# Mutating a minibinder against dTDP-4-dehydrorhamnose 3,5-epimerase

The target was dTDP-4-dehydrorhamnose 3,5-epimerase, an enzyme of rhamnose biosynthesis. Its site centred on an exposed β-strand, against which a 68-residue minibinder laid a strand of its own, flanked by a helix and loops.

Target sequence: MIDGVKVKKLVKHCDDRGFFSELVRDDETHLLSRFGQASWSMSYPGVIKAFHYHEKQNDLWFFPSGNAQVVLHDLRQNSSSYRETDVYYMGEENPIMLLIPNRVAHGYRVLGEKPAVIIYFTTESYDKENPDEKRLAWDDENISFDWQTKFK

Starting binder: MEFIFDTLEDAMEMMLALGALIRAMYDDDPSLILENGDAPYYVVVRKNDDGTYSVTLKDAKDGDDLFH

Here is the predicted structure of the unmutated complex.
């Protein structure tokens, strides 16, 4: 398990908290230490968006619609989980919030026949002049992740 | 297009409303999906320096900040 990755399981939203507190509360600083930006986007079934990492930014991911295979890979050389790869299946069928630390490579593949919607919260706002976004190929040889669905 | 709100709650509600519209466009015409598999629009909420929140509907073709 990659060090610093956190999972918040979302079960029924049944108290008097407002919209923002239904996913993450402002006192849950272990999930979202500050609000920089939130983004809503939608991708077509079968699409792969991988891999990205940030030098400073943490990400908090939620898929309100559709389902995704999320892949994380630890690039942090001083981490006890360096070069580990973890897979999360999340979305409508497994509603979770996933905290992705900086320098953990991340990507996803849209599963099933339905588009996936992602809402992602970031601790930093996007800086167009100096963006905190690094990329590796989806088929990066060091990550070496096999995106194919396997049946047993 | 940009909308400004005093609270994050109202900004997030607007984001979800715009997201529902984008989804409805896809439901009506799935061919609107771009070649890279993205919907043609996305929505961003940012905190402004004055403590307000901006909600921006963005064209995915211009989406420097579309990818996480």
């Amino acid at each position: 398990m990659i060090d610093g990755v956190k999972v918040k399981k979302l079960v029924k939203h049944c108290d008097d908290r407002g919209f923002f507190s239904e996913l993450v509360r402002d006192d849950e600083t272990h999930l979202l230490s500050r609000f920089g930006q939130a983004s809503w986007s939608m991708s077509y079934p079968g699409v792969i968006k991988a891999f990205h990492y940030h030098e400073k930014q943490n990400d908090l991911w939620f898929f309100p619609s559709g389902n995704a295979q999320v892949v994380l890979h630890d690039l942090r050389q001083n981490s006890s989980s360096y070069r580990e790869t973890d897979v999360y299946y999340m979305g409508e069928e497994n509603p979770i919030m996933l905290l992705i630390p900086n320098r953990v490579a991340h990507g996803y593949r849209v599963l099933g026949e339905k588009p996936a919607v992602i809402i992602y919260f970031t601790t930093e706002s996007y800086d167009k002049e100096n963006p905190d976004e690094k990329r590796l190929a989806w088929d990066d040889e060091n990550i070496s992740f096999d995106w194919q669905t396997k049946f047993k | 297009m940009e909308f400004i709100f005093d609270t994050l709650e109202d900004a997030m509600e607007m984001m979800l409303a715009l997201g529902a519209l984008i989804r409805a466009m896809y439901d009506d015409d799935p061919s609107l999906i771009l070649e890279n598999g993205d919907a043609p629009y996305y929505v961003v909420v940012r905190k402004n320096d004055d403590g307000t929140y901006s909600v921006t509907l963005k064209d995915a073709k211009d989406g420097d900040d579309l990818f996480h």

Every structure and binding verdict here came from computation, not from experiment.

## Step 1: Aspartate 38, glycine 63 and histidine 68 to asparagine

The binder's Asp38 hydrogen-bonded to target Ser43 and formed a salt bridge with Lys49. Gly63 had no stable contact, and His68 rested on target Trp61. The triple mutant was predicted to outperform the starting design, and became the best design so far.

Asn38 hydrogen-bonded to Lys49, Asn63 stayed free, and the backbone of Asn68 bonded to target His52 and Arg135. A better-anchored tail may have helped, but no mutation could be credited individually.

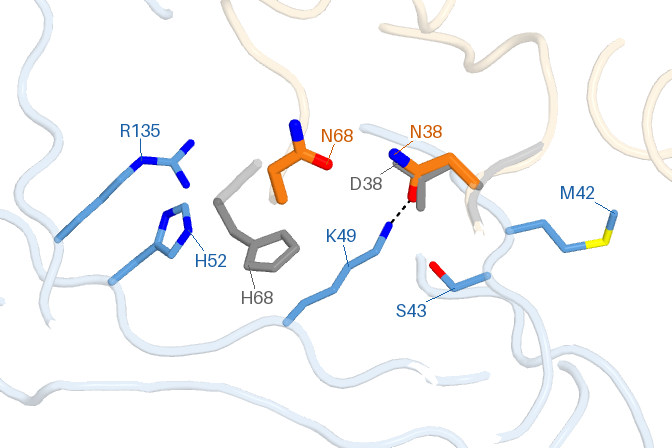
Aspartate 38 and histidine 68 to asparagine near target Ser43, Lys49, His52 and Arg135, with the old binder overlaid on the new pose (old side chains gray, new orange, target residues blue). Only one of the repeated predictions is pictured each time, with dashes for its possible hydrogen bonds; some don't hold up in repeat predictions, and the text doesn't count them.

## Step 2: Isoleucine 22 to leucine

Ile22, in the binder's helix, packed against target Trp40. Predicted binding by the leucine variant trailed far behind that of the best design so far.

Leucine still reached Trp40, but binder Leu16 lost target Phe19, and binder Tyr26 lost Tyr44 and Pro115. Moving the side-chain branch apparently shifted the helix.

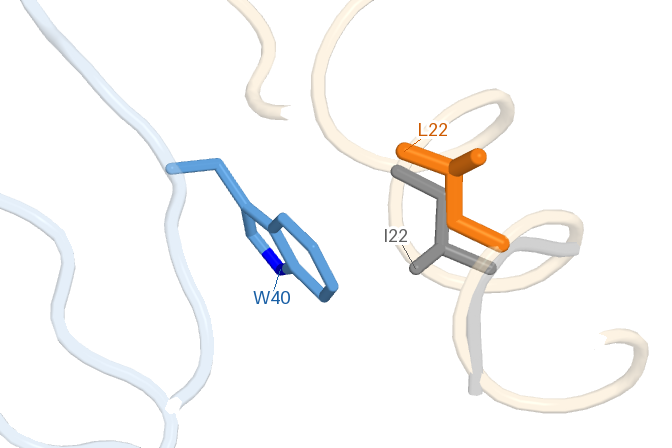
Isoleucine 22 to leucine beside target Trp40.

## Step 3: Glycine 37 to tyrosine, valine 45 to histidine, aspartate 64 to tyrosine

The binder's Gly37 and Val45 made backbone hydrogen bonds with target Tyr44 and Ala38, respectively. Val45 also touched Phe35, while Asp64 engaged target Tyr126 and Lys128. The variant's computed binding was judged much worse.

No reliable pose emerged. Larger side chains may have disrupted the backbone pairing.

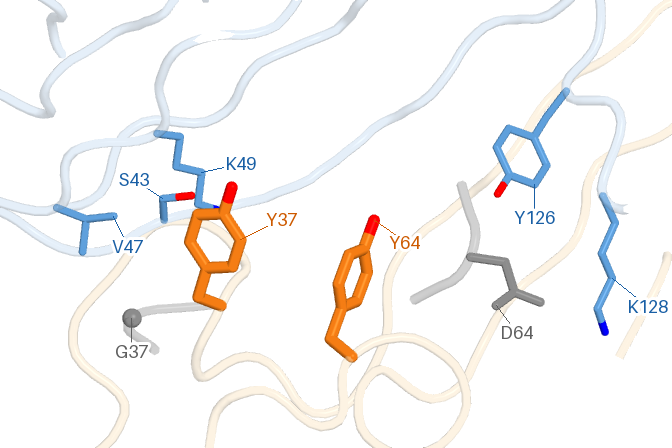
Glycine 37 and aspartate 64 to tyrosine, overlaid on the earlier pose near target Ser43, Lys49, Tyr126 and Lys128.

## Step 4: Leucine 16 to alanine, asparagine 38 to tyrosine, valine 43 to leucine

The binder's Leu16 touched target Phe19, Asn38 bonded to Lys49, and Val43 paired with the backbone of Trp40. With these mutations, the target was expected to find the binder a far looser partner.

Leu43 kept its pairing and added packing on Trp40, but Ala16 fell out of contact and Tyr38 lay against target Val47. Losing both a hydrophobic contact and a hydrogen bond probably outweighed the gain.

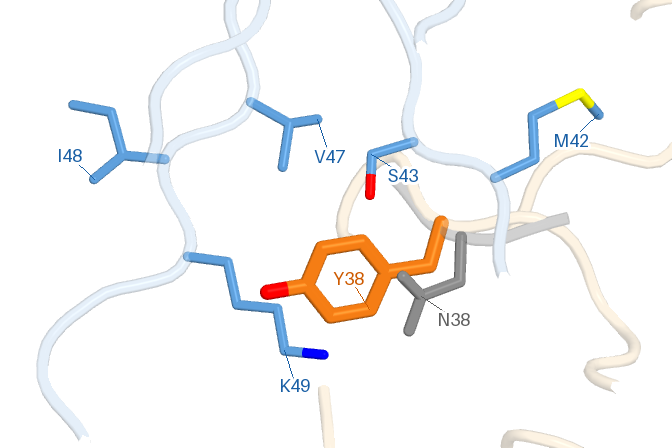
Asparagine 38 to tyrosine near target Ser43, Val47 and Lys49.

## Step 5: Isoleucine 33 to lysine, aspartate 65 to glutamate, phenylalanine 67 to proline

The binder's Ile33 touched target Tyr44, Asp65 met Tyr120 and Tyr126, and Phe67 nestled among Lys49, His52, Trp61, His106, Tyr108 and Tyr120. The variant was predicted to perform like the best design so far, and was not kept.

Lys33 and Glu65 preserved the packing on Tyr44 and Tyr126, while Pro67 only grazed Lys49 and His52. The phenyl ring seemed dispensable, unless the other mutations compensated.

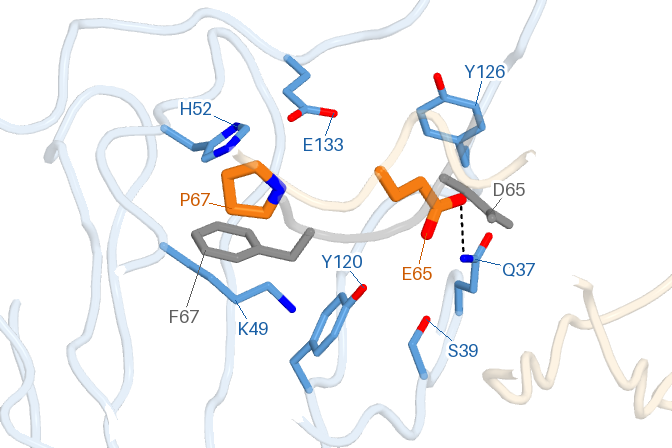
Phenylalanine 67 to proline and aspartate 65 to glutamate near target Lys49, His52 and Tyr126, with the old binder overlaid on the new pose.

## Step 6: Methionine 15 to tyrosine

The binder's Met15 lay against target Trp40 and Ile119. Modelled binding by the tyrosine variant fell far short of that of the best design so far.

The complex could not be placed with confidence. A rigid ring probably did not fit where flexible methionine had.

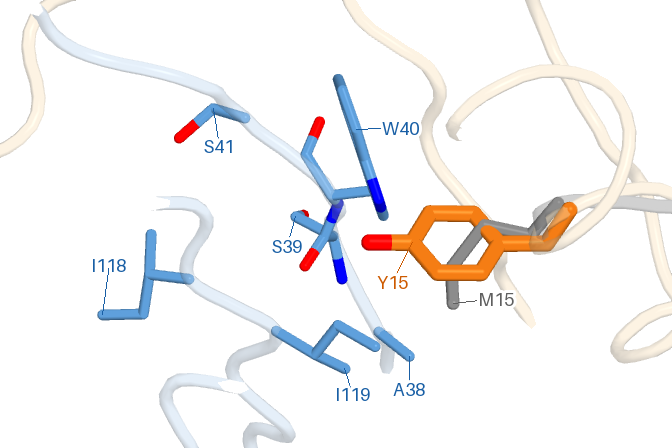
Methionine 15 to tyrosine, overlaid on the earlier pose near target Trp40 and Ile119.

## Step 7: Tyrosine 26 to arginine, arginine 46 to phenylalanine, phenylalanine 67 to glutamine

The binder's Tyr26 covered target Met42, Tyr44 and Pro115, Arg46 touched Ser125, and Phe67 occupied its largely aromatic pocket. The variant's predicted binding was judged worse.

Arg26 hydrogen-bonded to Tyr44, Phe46 made only glancing contact, and Gln67 lay against target Ser41 and Tyr120. Binder Asn38 also lost Lys49, so the cost may have been spread over several positions.

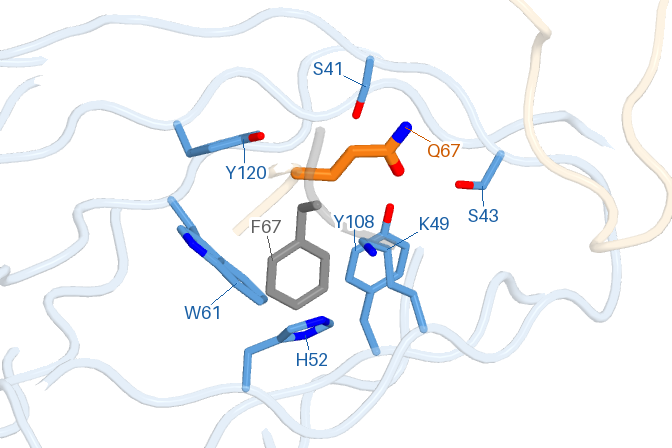
Phenylalanine 67 to glutamine near target Ser41, Trp61 and Tyr120.

## Step 8: Aspartate 64 to tryptophan

The binder's Asp64 touched target Tyr126 and formed a salt bridge with Lys128. The tryptophan variant was expected to be a looser partner.

Trp64 found no lasting contact, and neighbouring Asp65 lost Tyr126. The indole apparently offered nothing to replace the charge pair.

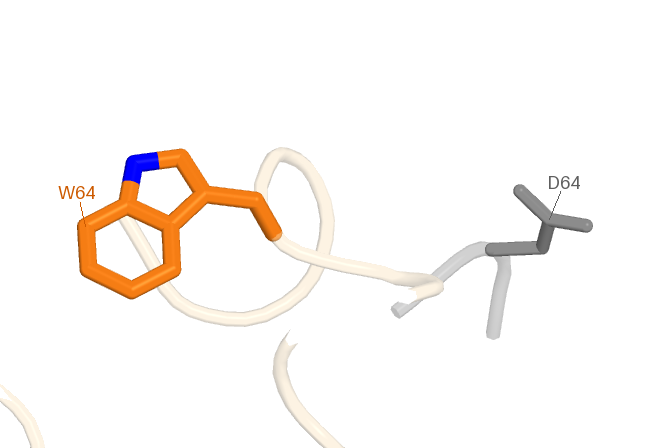
Aspartate 64 to tryptophan, with the old binder overlaid on the new pose and no target residue close enough to draw.

## Step 9: Isoleucine 33 to leucine, valines 44 and 45 to serine

The binder's Ile33, Val44 and Val45 packed on target Tyr44, Gln37 and Phe35, respectively. The variant was predicted to underperform the best design so far by a wide margin.

It yielded no dependable pose. Serine favors strands less than valine does and buries less surface, so the pairing strand may have loosened.

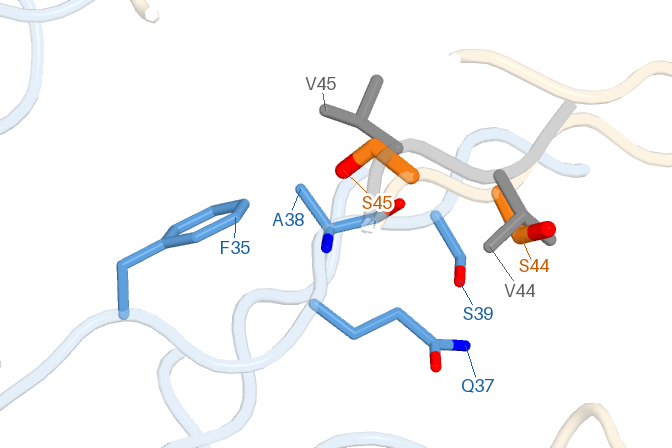
Valines 44 and 45 to serine, overlaid on the earlier pose near target Phe35, Gln37 and Ala38.

## Step 10: Phenylalanine 67 to tryptophan

The binder's Phe67 reached into the pocket lined by target Trp61, Tyr108 and Tyr120. Computed binding by the tryptophan variant trailed that of the best design so far.

Trp67 retained only target Lys49 and His52. Since proline had been tolerated in step 5, excess bulk seemed a likelier cause than the lost contacts alone.

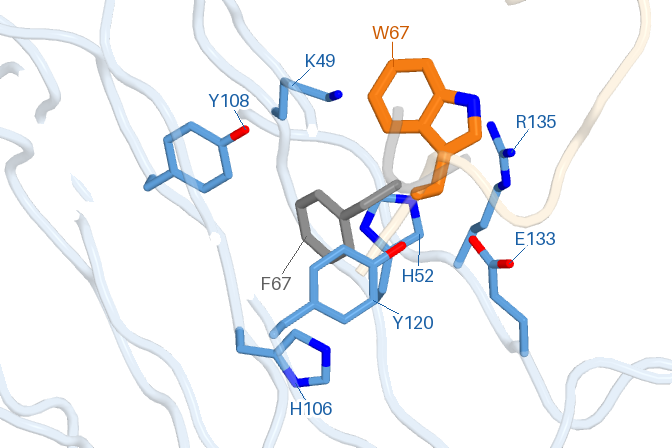
Phenylalanine 67 to tryptophan near target Lys49, His52, Tyr108 and Tyr120.

## Step 11: Tyrosine 26 to methionine, valine 44 to leucine, aspartate 65 to tyrosine

The binder's Tyr26 touched target Met42, Tyr44 and Pro115, Val44 touched Gln37, and Asp65 met Tyr120 and Tyr126. The variant's modelled binding was judged worse.

Met26 lost Pro115, Leu44 moved to target Ser39, and Tyr65 to Arg135. Binder Phe67 slipped from Lys49 and His52, suggesting a displaced tail.

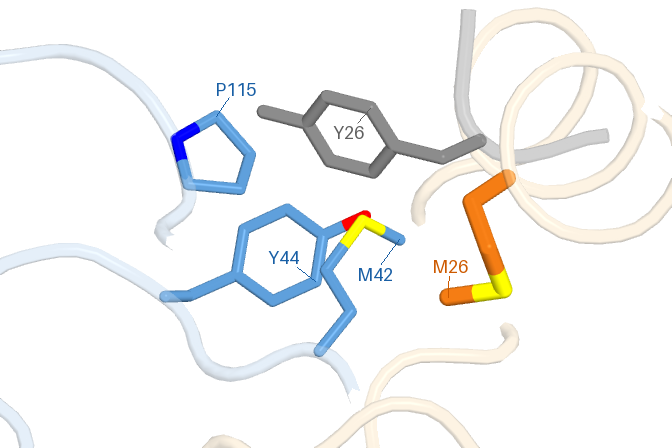
Tyrosine 26 to methionine beside target Met42, Tyr44 and Pro115.

## Step 12: Tyrosine 26 to threonine

The ring of binder Tyr26 spanned target Met42, Tyr44 and Pro115. The threonine variant was expected to be a tighter partner, and became the best design so far.

Thr26 hydrogen-bonded to Tyr44, and binder Val43 gained packing on Trp40, although binder Arg23 lost its bond to Ser65. Arginine had also bonded to Tyr44 in the unfavorable step 7 variant, so threonine's compactness may have mattered too.

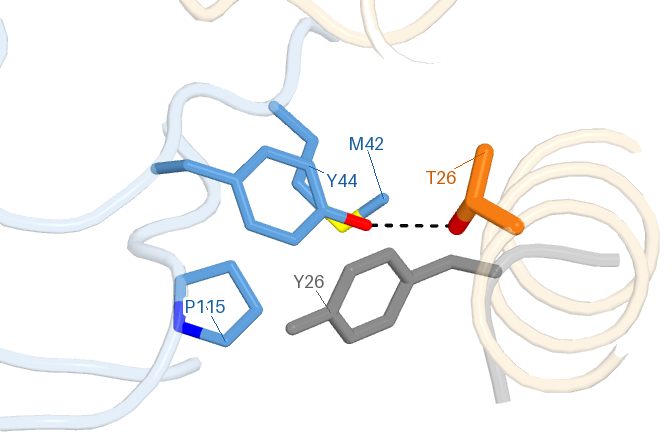
Tyrosine 26 to threonine beside target Met42, Tyr44 and Pro115.

## Step 13: Methionine 15 to isoleucine, arginine 23 to glutamate, tyrosine 42 to phenylalanine

The binder's Met15 touched target Trp40 and Ile119, Arg23 touched Met42 and Pro115, and Tyr42 touched Ser41. The variant was predicted to greatly underperform the best design so far.

Ile15 exchanged Ile119 for Ser39, Glu23 exchanged Pro115 for Trp40, and Phe42 kept Ser41. The binder's helix also lost target Phe19 and Phe20, suggesting that it had shifted.

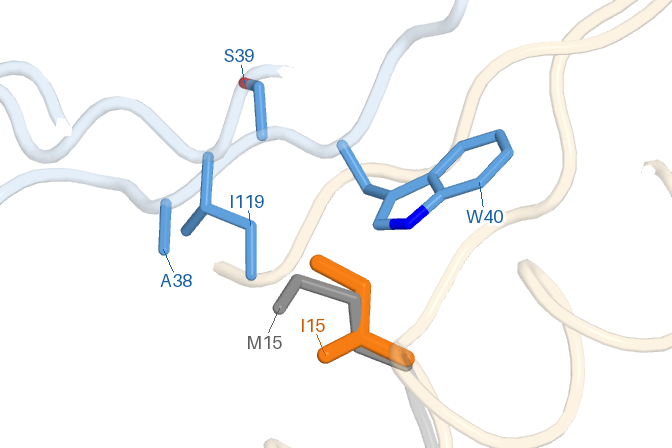
Methionine 15 to isoleucine, within the triple mutant, near target Ser39, Trp40 and Ile119.

## Step 14: Methionine 15 to isoleucine alone

Here only binder Met15, the partner of target Trp40 and Ile119, changed. Predicted binding fell far below that of the best design so far.

Ile15 again missed Ile119, and binder Leu8, Met12 and Leu16 again left the target's Phe19 and Phe20. This mutation thus sufficed for a large loss, probably because the shorter, branched side chain seated the helix differently.

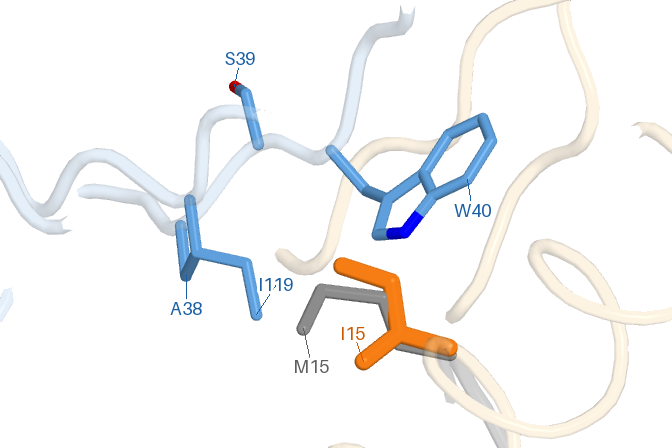
Methionine 15 to isoleucine near target Ser39, Trp40 and Ile119.

## Step 15: Valine 44 to alanine

The binder's Val44 rested on target Gln37. The alanine variant's computed binding was judged worse.

Ala44 still touched Gln37, but binder Asn38 lost its bond to Lys49. The local contacts did not explain the result; alanine's weaker preference for strands might.

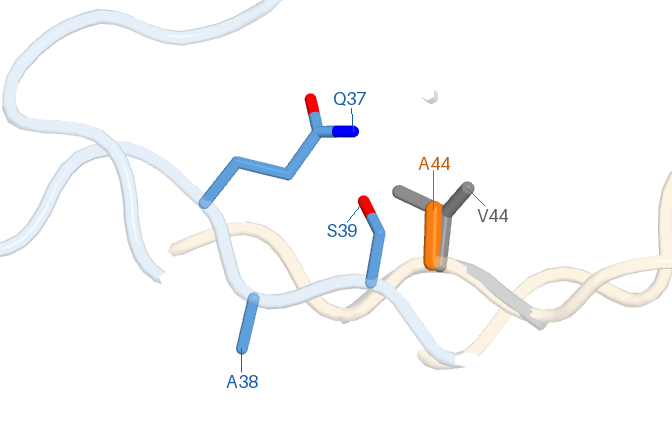
Valine 44 to alanine near target Gln37, Ala38 and Ser39.

## Step 16: Aspartate 65 to methionine

The binder's Asp65 packed against target Tyr126. With methionine there, the target was expected to find the binder a looser partner.

Met65 kept that contact, but the binder's helix lost target Phe19 and Phe20, a distant effect with no evident cause. Glutamate's tolerance in step 5 hinted that this position preferred an acid.

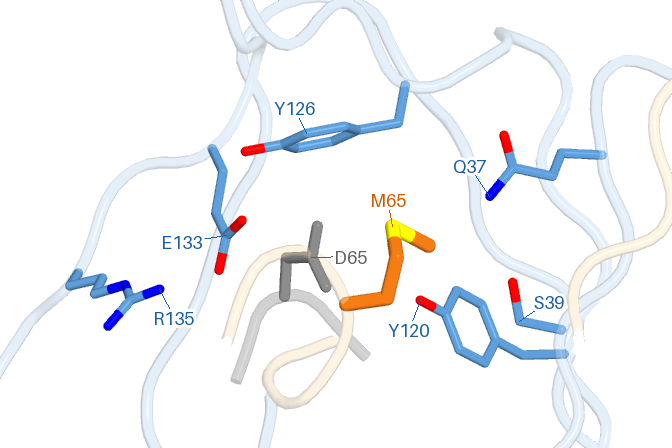
Aspartate 65 to methionine near target Tyr120, Tyr126 and Arg135.

## What the target wants from a binder

The best design overall came from step 12, with asparagine at positions 38, 63 and 68 and threonine at 26. It had a confidently modelled interface and was predicted to bind far better than the starting design.

Final binder: MEFIFDTLEDAMEMMLALGALIRAMTDDDPSLILENGNAPYYVVVRKNDDGTYSVTLKDAKDNDDLFN

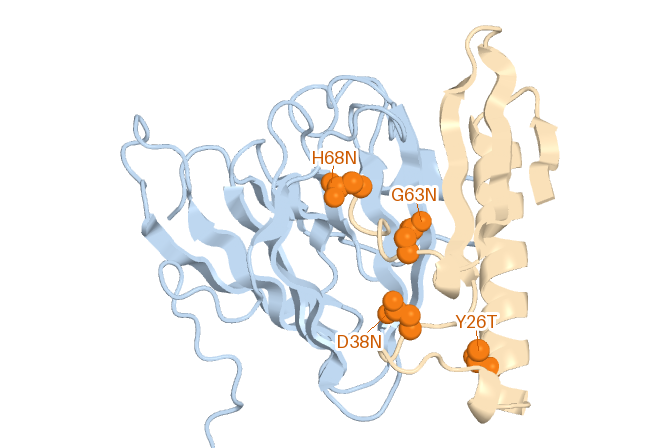
The final complex, with the target pale blue, the binder pale orange and side chains that differ from the start as orange spheres.

The predictions favored backbone pairing from binder Gly37, Ala39, Val43 and Val45 to target Tyr44, Met42, Trp40 and Ala38, with valine kept at binder position 44. On the binder's helix, they favored slender Met15 against target Trp40 and Ile119, and β-branched Ile22 against Trp40. Binder Leu8, Met12 and Leu16 covered target Phe19 and Phe20, and many poorer variants lost some of that packing.

Around this core, the predictions favored compact polar side chains: Thr26 facing target Tyr44, Asn38 facing Ser43 and Lys49 (though never introduced alone), and acids at binder positions 64 and 65. They disfavored tyrosine or isoleucine at 15, leucine at 22, alanine at 44, methionine at 65, and tryptophan at 64 or 67.